The site on the pyocin activator protein PrtN from Endozoicomonas poses a problem of mixed chemistry. Leucines and phenylalanines lie exposed on a largely helical surface, with acidic side chains close beside them, so a binder must cover the hydrocarbon without leaving nearby charges short of water or partners. The binder here is a nanobody of 122 residues, numbered sequentially along its chain. Every structure and outcome described is computed, not measured.

Target sequence: MLYGKYKKPVINLSECCEEVLGLCYKNAREAARRCELPFPVVRTRNTRHAPYLVHIRDLARYLDSTFEDARKDFDKL

Starting nanobody: EVQLQASGGGFVQPGGSLRLSCAASGATFGLRVMGWFRQAPGKEREFVSAILVVGGSYHYYADSVKGRFTISRDNSKNTVYLQMNSLRAEDTATYYCAWLQIGYGGSREVYWGQGTQVTVSS

Predicted starting complex, target first:
């Protein structure tokens, strides 16, 4: 389970972007640059080539909230 | 646009089993909630089961089918399955699959398949 990896607190955005956002990393990185992602990301350096990193805690919070909302929407279809 | 094809319905005796499939074609994206609804003649459509596709699988069921039905997905295909065991007469209905796609901007798109008939009778 993605959320069971809390002991490894940080991953690259490239590791989750397709599954979670439906975006290739190029597009996910551009959304991150514009502060348009639905969860926080960080960089260790503010350069064009620095990877965007995601805390598993923040990703898990986003997914849990999104699933709760989607469940409510889906059940009422 | 996503198109859904539901299949696997049929005629079965009480206590029997059927497996429904819902295959998607077309552009899919982001997080997806995929699942099944059913509607018996003269009744309102009701939720049966759903699976949220992210990382592993997270799934849930209507109380009336818990322990008898199992939802699953095939990672190599855009396909969701509903294994229906211990079928009862009250499970007789048209079963519809539905997909909810969620984009990174919060966009939500819902798609419905054509129904597949499940008839449970002696």
């Amino acid at each position: 389970m993605l959320y069971g990896k809390y002991k490894k607190p940080v991953i690259n955005l490239s590791e989750c972007c397709e599954e979670v956002l439906g975006l290739c990393y190029k597009n996910a990185r551009e959304a991150a640059r514009r502060c348009e992602l639905p969860f926080p990301v960080v960089r260790t350096r503010n350069t064009r080539h620095a990877p965007y990193l995601v805390h598993i805690r923040d990703l898990a919070r986003y997914l849990d909230s999104t699933f709760e909302d989607a469940r409510k929407d889906f059940d009422k279809l | 646009e996503v198109q859904l094809q539901a299949s696997g319905g049929g005629f079965v005796q009480p206590g029997g089993s059927l497996r429904l499939s819902c295959a998607a074609s077309g552009a899919t994206f982001g997080l997806r909630v995929m699942g099944w609804f059913r509607q018996a003649p003269g009744k309102e459509r009701e939720f049966v089961s759903a699976i949220l596709v992210v990382g592993g699988s997270y799934h849930y069921y209507a109380d009336s089918v818990k322990g008898r039905f199992t939802i699953s997905r095939d990672n190599s295909k855009n396909t969701v399955y509903l294994q229906m065991n211990s079928l009862r007469a009250e499970d007789t209905a048209t079963y519809y699959c539905a997909w909810l796609q969620i984009g990174y901007g919060g966009s939500r798109e819902v798609y419905w398949g054509q129904g597949t008939q499940v008839t449970v009778s002696s």

In the starting model, binder V33, F37, F47, A50, A98 and L100 gather around target F74. Binder L52, Y58 and Y60 lie against target F67, and binder R108 forms a salt bridge with target D73. This design is the current lead as the trials begin.

## Trial 1: positions 29, 30, 55 and 104

Substituting F to W at position 29, G to N at 30, G to Y at 55 and Y to E at 104 is predicted to be very harmful to binding. In the current lead, the backbone of binder G55 forms a hydrogen bond with target E19, and binder Y104 covers target L21 and L23. Glutamate seems a poor partner for leucines, but the variant cannot be placed reliably, and no single cause can be assigned.

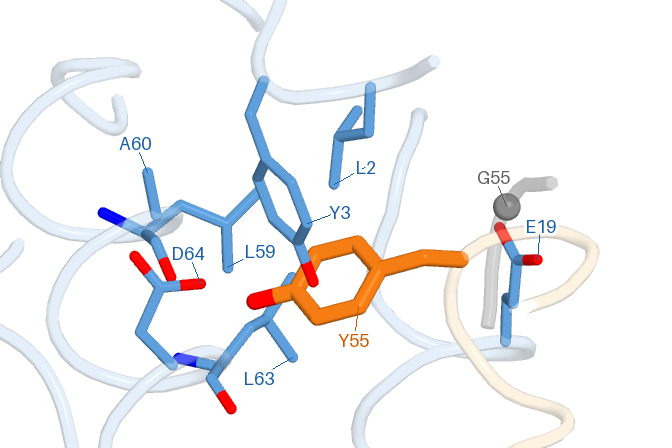
G to Y at position 55, overlaid on the earlier pose near target E19 and L63, with the old side chain gray, the new one orange and target residues blue. The close-ups each come from a single predicted structure, whose polar contacts are dashed; a bond that most other predictions lack is treated as absent in the text.

## Trial 2: position 35

Were the binder to take on G to N at position 35, the expected result would be a large loss of binding. This CDR1 glycine only grazes target F74. The variant has no dependable pose, but a polar amide may crowd the binder's nonpolar pocket for that ring.

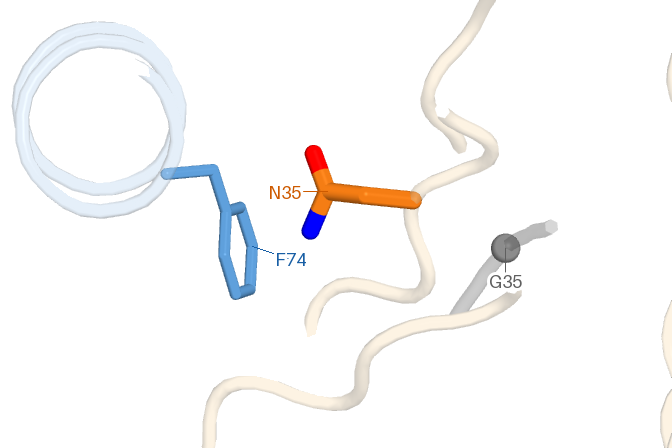
G to N at position 35, with target F74.

## Trial 3: positions 30 and 35

G to F at position 30, with G to P at 35, is a predicted loss for binding. Binder G30 lies lightly against target E19, L21 and G22, and G35 beside target F74. Both replacements add bulk and restrict the backbone, though the new pose is too uncertain to show whether either effect matters.

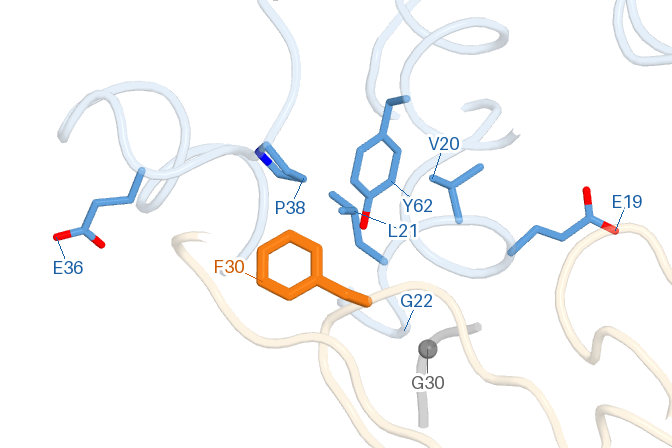
G to F at position 30, near target E19, L21 and G22.

## Trial 4: positions 30 and 31

After G to L at position 30 and L to F at 31, the binder is predicted to bind more loosely. Binder L31 rests on target V20, L63 and T66. Enlarging two neighbouring CDR1 residues may overfill this space, but no trustworthy pose is available to confirm it.

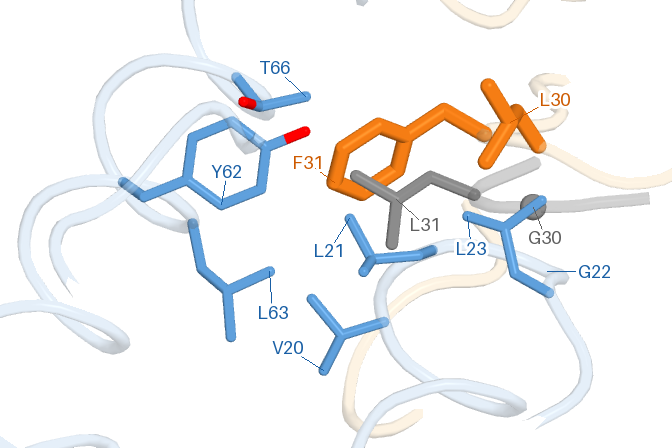
G to L at position 30 and L to F at 31, near target V20, L21, L63 and T66.

## Trial 5: positions 33 and 104

Combining V to P at position 33 with Y to K at 104 is computed to be very damaging to binding, and the pose becomes uncertain. Binder V33 touches target F74, while Y104 covers target L21 and L23. Proline may distort CDR1, and lysine brings charge to a nonpolar patch; either could be responsible.

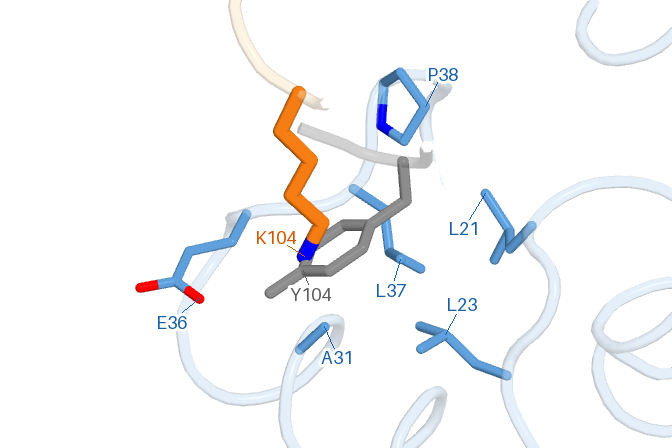
Y to K at position 104, overlaid on the earlier pose near target L21 and L23.

## Trial 6: position 34

With M to V at position 34, predicted binding would stay about the same. Either residue merely brushes target F74. Nearby changes seem to cancel: among them, binder V33 gains target A70, while binder Y60 loses its hydrogen bond to target D75. The current lead stands.

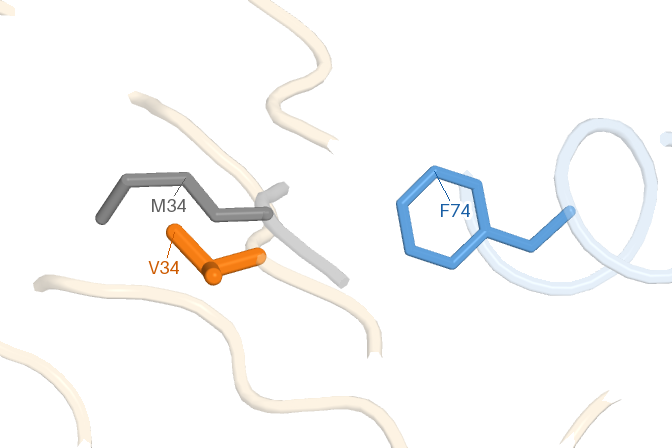
M to V at position 34, with target F74.

## Trial 7: position 52

L to M at position 52 is a large predicted gain for binding. In CDR2, leucine touches target F67, whereas methionine reaches both F67 and L63. Its longer, unbranched chain probably fits better across these two helix residues, outweighing the lost hydrogen bond between the binder's G55 backbone and target E19. This variant becomes the current lead.

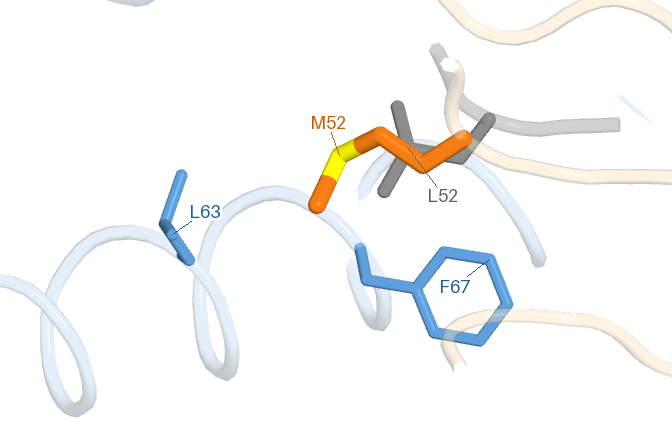
L to M at position 52, with target L63 and F67.

## Trial 8: positions 29, 32, 108 and 110

After F to S at position 29, R to Y at 32, R to K at 108 and V to L at 110, the binder is expected to bind tighter. Position 29 still skims target E18 and G22, and position 32 makes no lasting contact before or after. Binder R108 pairs with target D69 and D73, but K108 only with D73. Binder L110 keeps the valine's contact with target L77, and binder V33 gains target F67. The contacts single out no cause, and all four substitutions pass into the current lead.

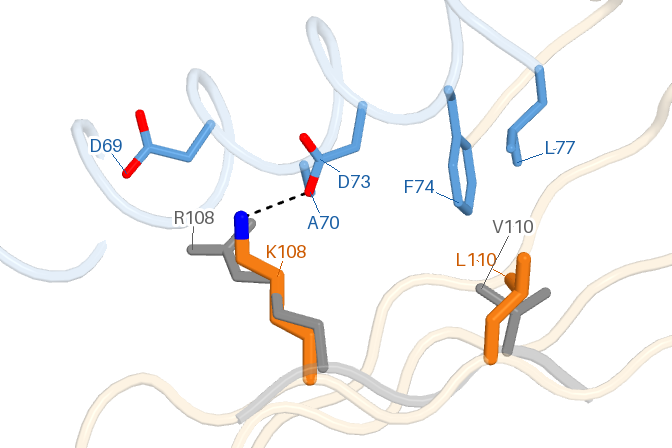
R to K at position 108 and V to L at 110, near target D69, D73 and L77.

## Trial 9: positions 29, 30, 33 and 55

Substituting S to G at position 29, G to A at 30, V to I at 33 and G to F at 55 is predicted to harm binding severely. Binder F55 spreads over target K5, Y6, E19, V20, L59 and L63, and I33 adds target R71. However, binder positions 30 and 31 lose their hydrogen bonds to the backbone of target E18 and E19, and M52 leaves target L63. The added packing may come at the expense of a better fit.

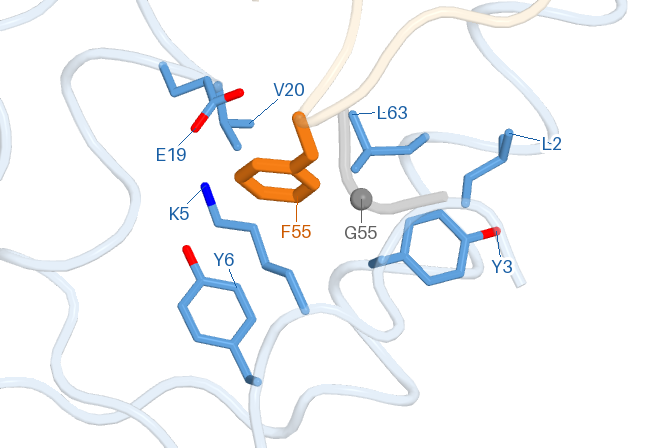
G to F at position 55, near target K5, Y6, E19, V20 and L63.

## Trial 10: positions 52 and 104

Were the binder to adopt M to P at position 52 and Y to F at 104, a large loss of binding would be expected. Binder P52 keeps target F67 but not L63, and binder Y58 also loses L63. Binder F104 retains target L21 and L23, exchanging P38 for L37. The thinner cover over L63 is a plausible cause, though the missing tyrosine hydroxyl may contribute.

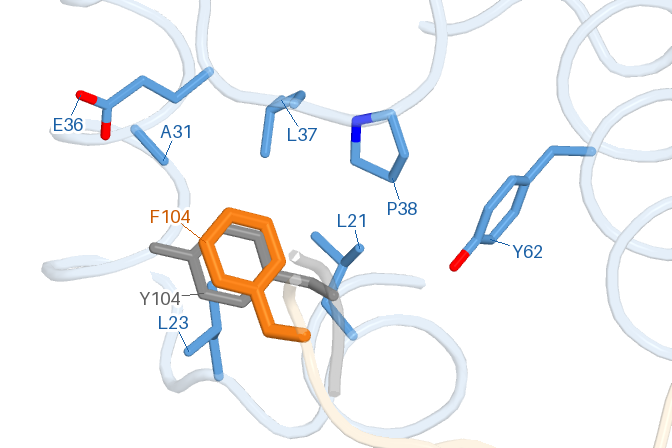
Y to F at position 104, near target L21, L23, L37 and P38.

## Trial 11: position 30

G to L at position 30 is a large computed loss for binding. The glycine's backbone hydrogen bond to target E18 gives way to packing against target E19, and binder L31 loses both its backbone bond to E19 and its contact with target L63. A side chain here appears to keep the two main chains from meeting.

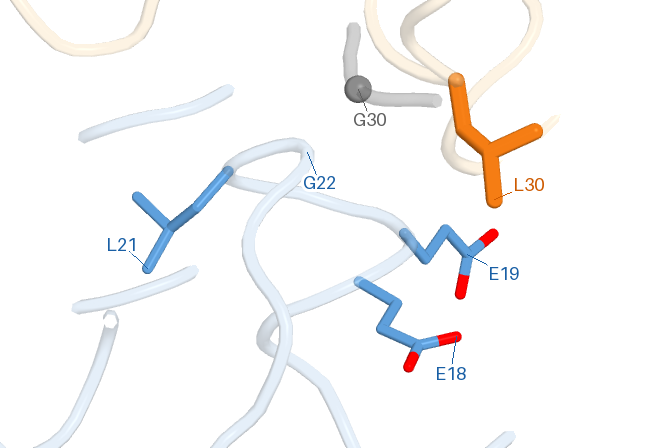
G to L at position 30, near target E18 and E19.

## Trial 12: position 52

After the reversion M to L at position 52, the binder is predicted to bind less tightly. Leucine again touches target F67 without L63, and binder Y58 loses L63 along with its hydrogen bond to target D64. The bond from binder G55 to target E19 returns but apparently cannot compensate.

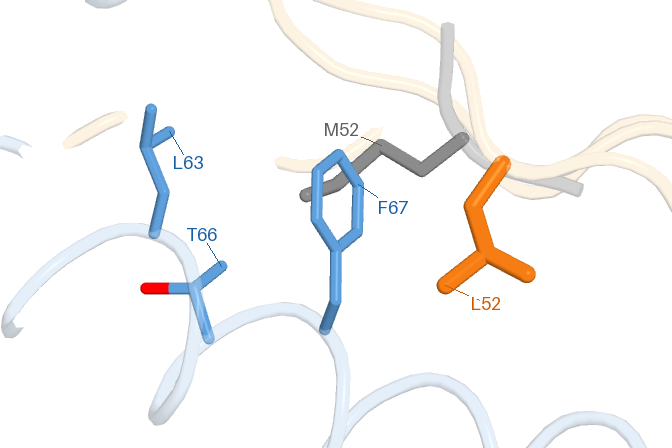
M to L at position 52, with target L63, T66 and F67.

## Trial 13: position 56

For predicted binding, G to T at position 56 is inconsequential. The CDR2 glycine has no stable contact, while threonine forms a hydrogen bond to the backbone of target M1. At this edge the bond may simply replace one to water. The substitution is not kept.

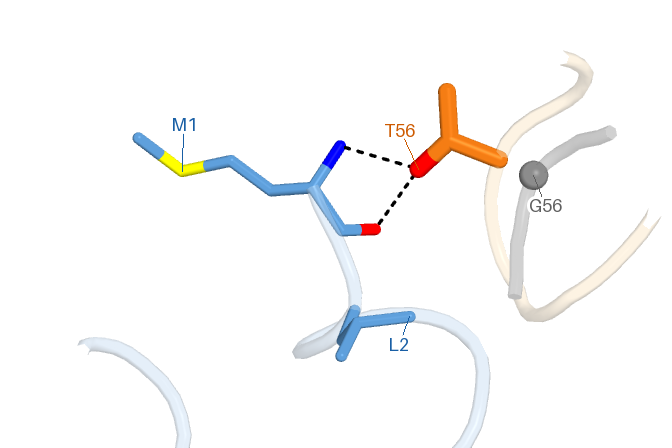
G to T at position 56, with target M1 and L2.

## Trial 14: positions 33 and 108

Taking on V to M at position 33 and K to N at 108 would be expected to weaken binding. Binder M33 meets the same target residues as valine: F67, A70 and F74. Binder N108, being neutral, gives up the salt bridge to target D73. That is the more evident explanation, although the two substitutions are not separated.

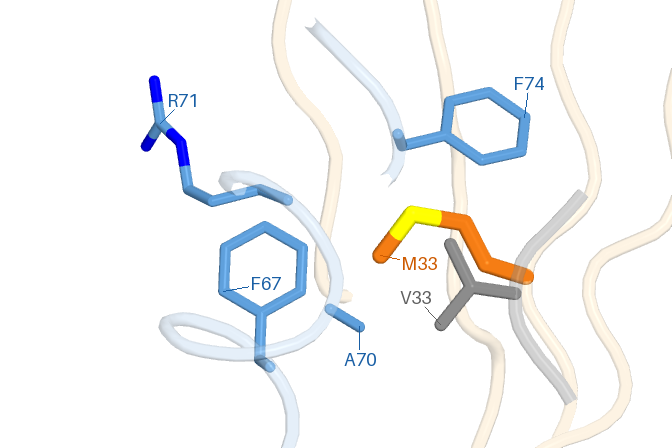
V to M at position 33, with target F67, A70, R71 and F74.

## Trial 15: position 30

G to S at position 30 is a major predicted loss for binding. Serine lies against target E19, the backbone bonds to target E18 and E19 disappear, and binder V33 slips off target F67 and A70. Since small, polar serine fares as leucine does, the loop probably needs glycine's lack of a side chain or its unusual backbone freedom.

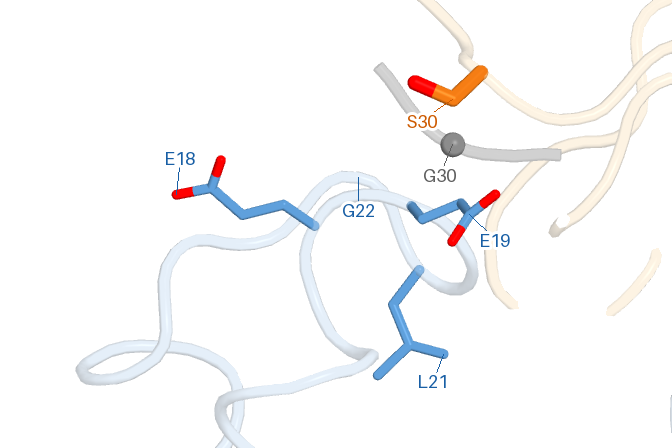
G to S at position 30, near target E18 and E19.

## Trial 16: positions 34 and 53

After M to V at position 34 and V to S at 53, the binder is predicted to bind more tightly. Position 34 still grazes target F74, position 53 loses a faint contact with target E19, and binder Y104 gains target E36. These small shifts do not explain the gain. The substitution at 34 is neutral alone in an earlier background, but that at 53 is never tested alone. Both are kept.

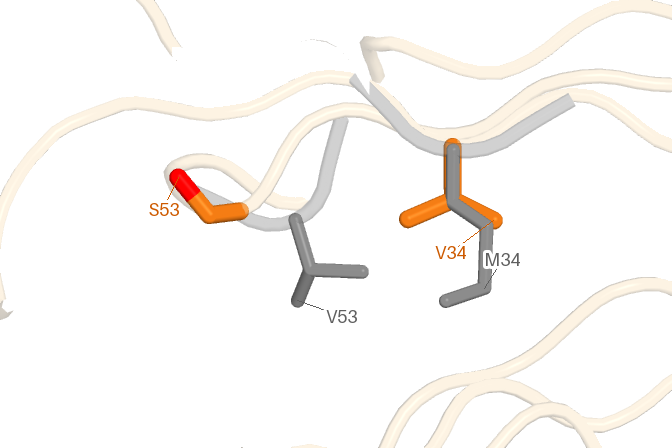
M to V at position 34 and V to S at 53, with no target residue near enough to draw.

## The resulting design

The design from trial 16 is the best overall, with a confidently modelled interface and predicted binding far better than at the start. It carries S29, Y32, V34, M52, S53, K108 and L110.

Final nanobody: EVQLQASGGGFVQPGGSLRLSCAASGATSGLYVVGWFRQAPGKEREFVSAIMSVGGSYHYYADSVKGRFTISRDNSKNTVYLQMNSLRAEDTATYYCAWLQIGYGGSKELYWGQGTQVTVSS

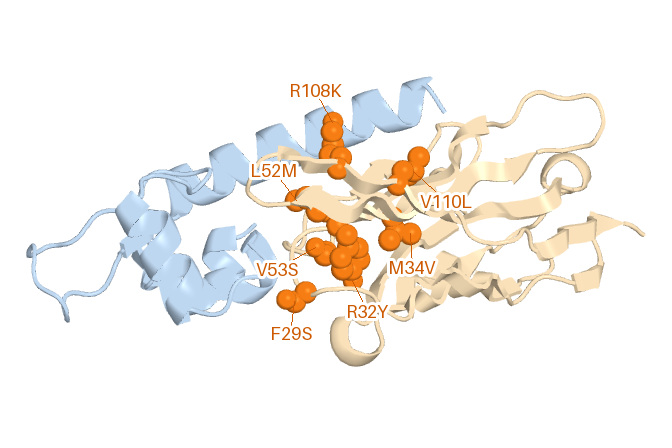
The final complex, with the target pale blue, the binder pale orange and side chains that differ from the start as orange spheres.

## What the target asks of a binder

The predictions favor continuous nonpolar cover along the target helix from L63 to F74, extending to L77. Binder methionine at 52, spanning target L63 and F67, is the best-supported choice. Around it, the modelled interface uses aliphatic side chains at binder 31, 33, 100 and 110, and aromatic ones at 37, 58, 60 and 112.

At the margins, the predictions favor glycine at binder 30, which lets positions 30 and 31 pair with the backbone of target E18 and E19. With less certainty, they favor tyrosine at 104 over target L21 and L23, and a positive charge at 108, which meets target D69 and D73 in the final model.

They argue against replacing binder G30 or G35. Proline at 33 or 52, an aromatic ring at 55 and charge at 104 are also suspect, though each appears only alongside other substitutions. Extra contacts do not in themselves improve predicted binding, least of all when the backbone pairing is lost.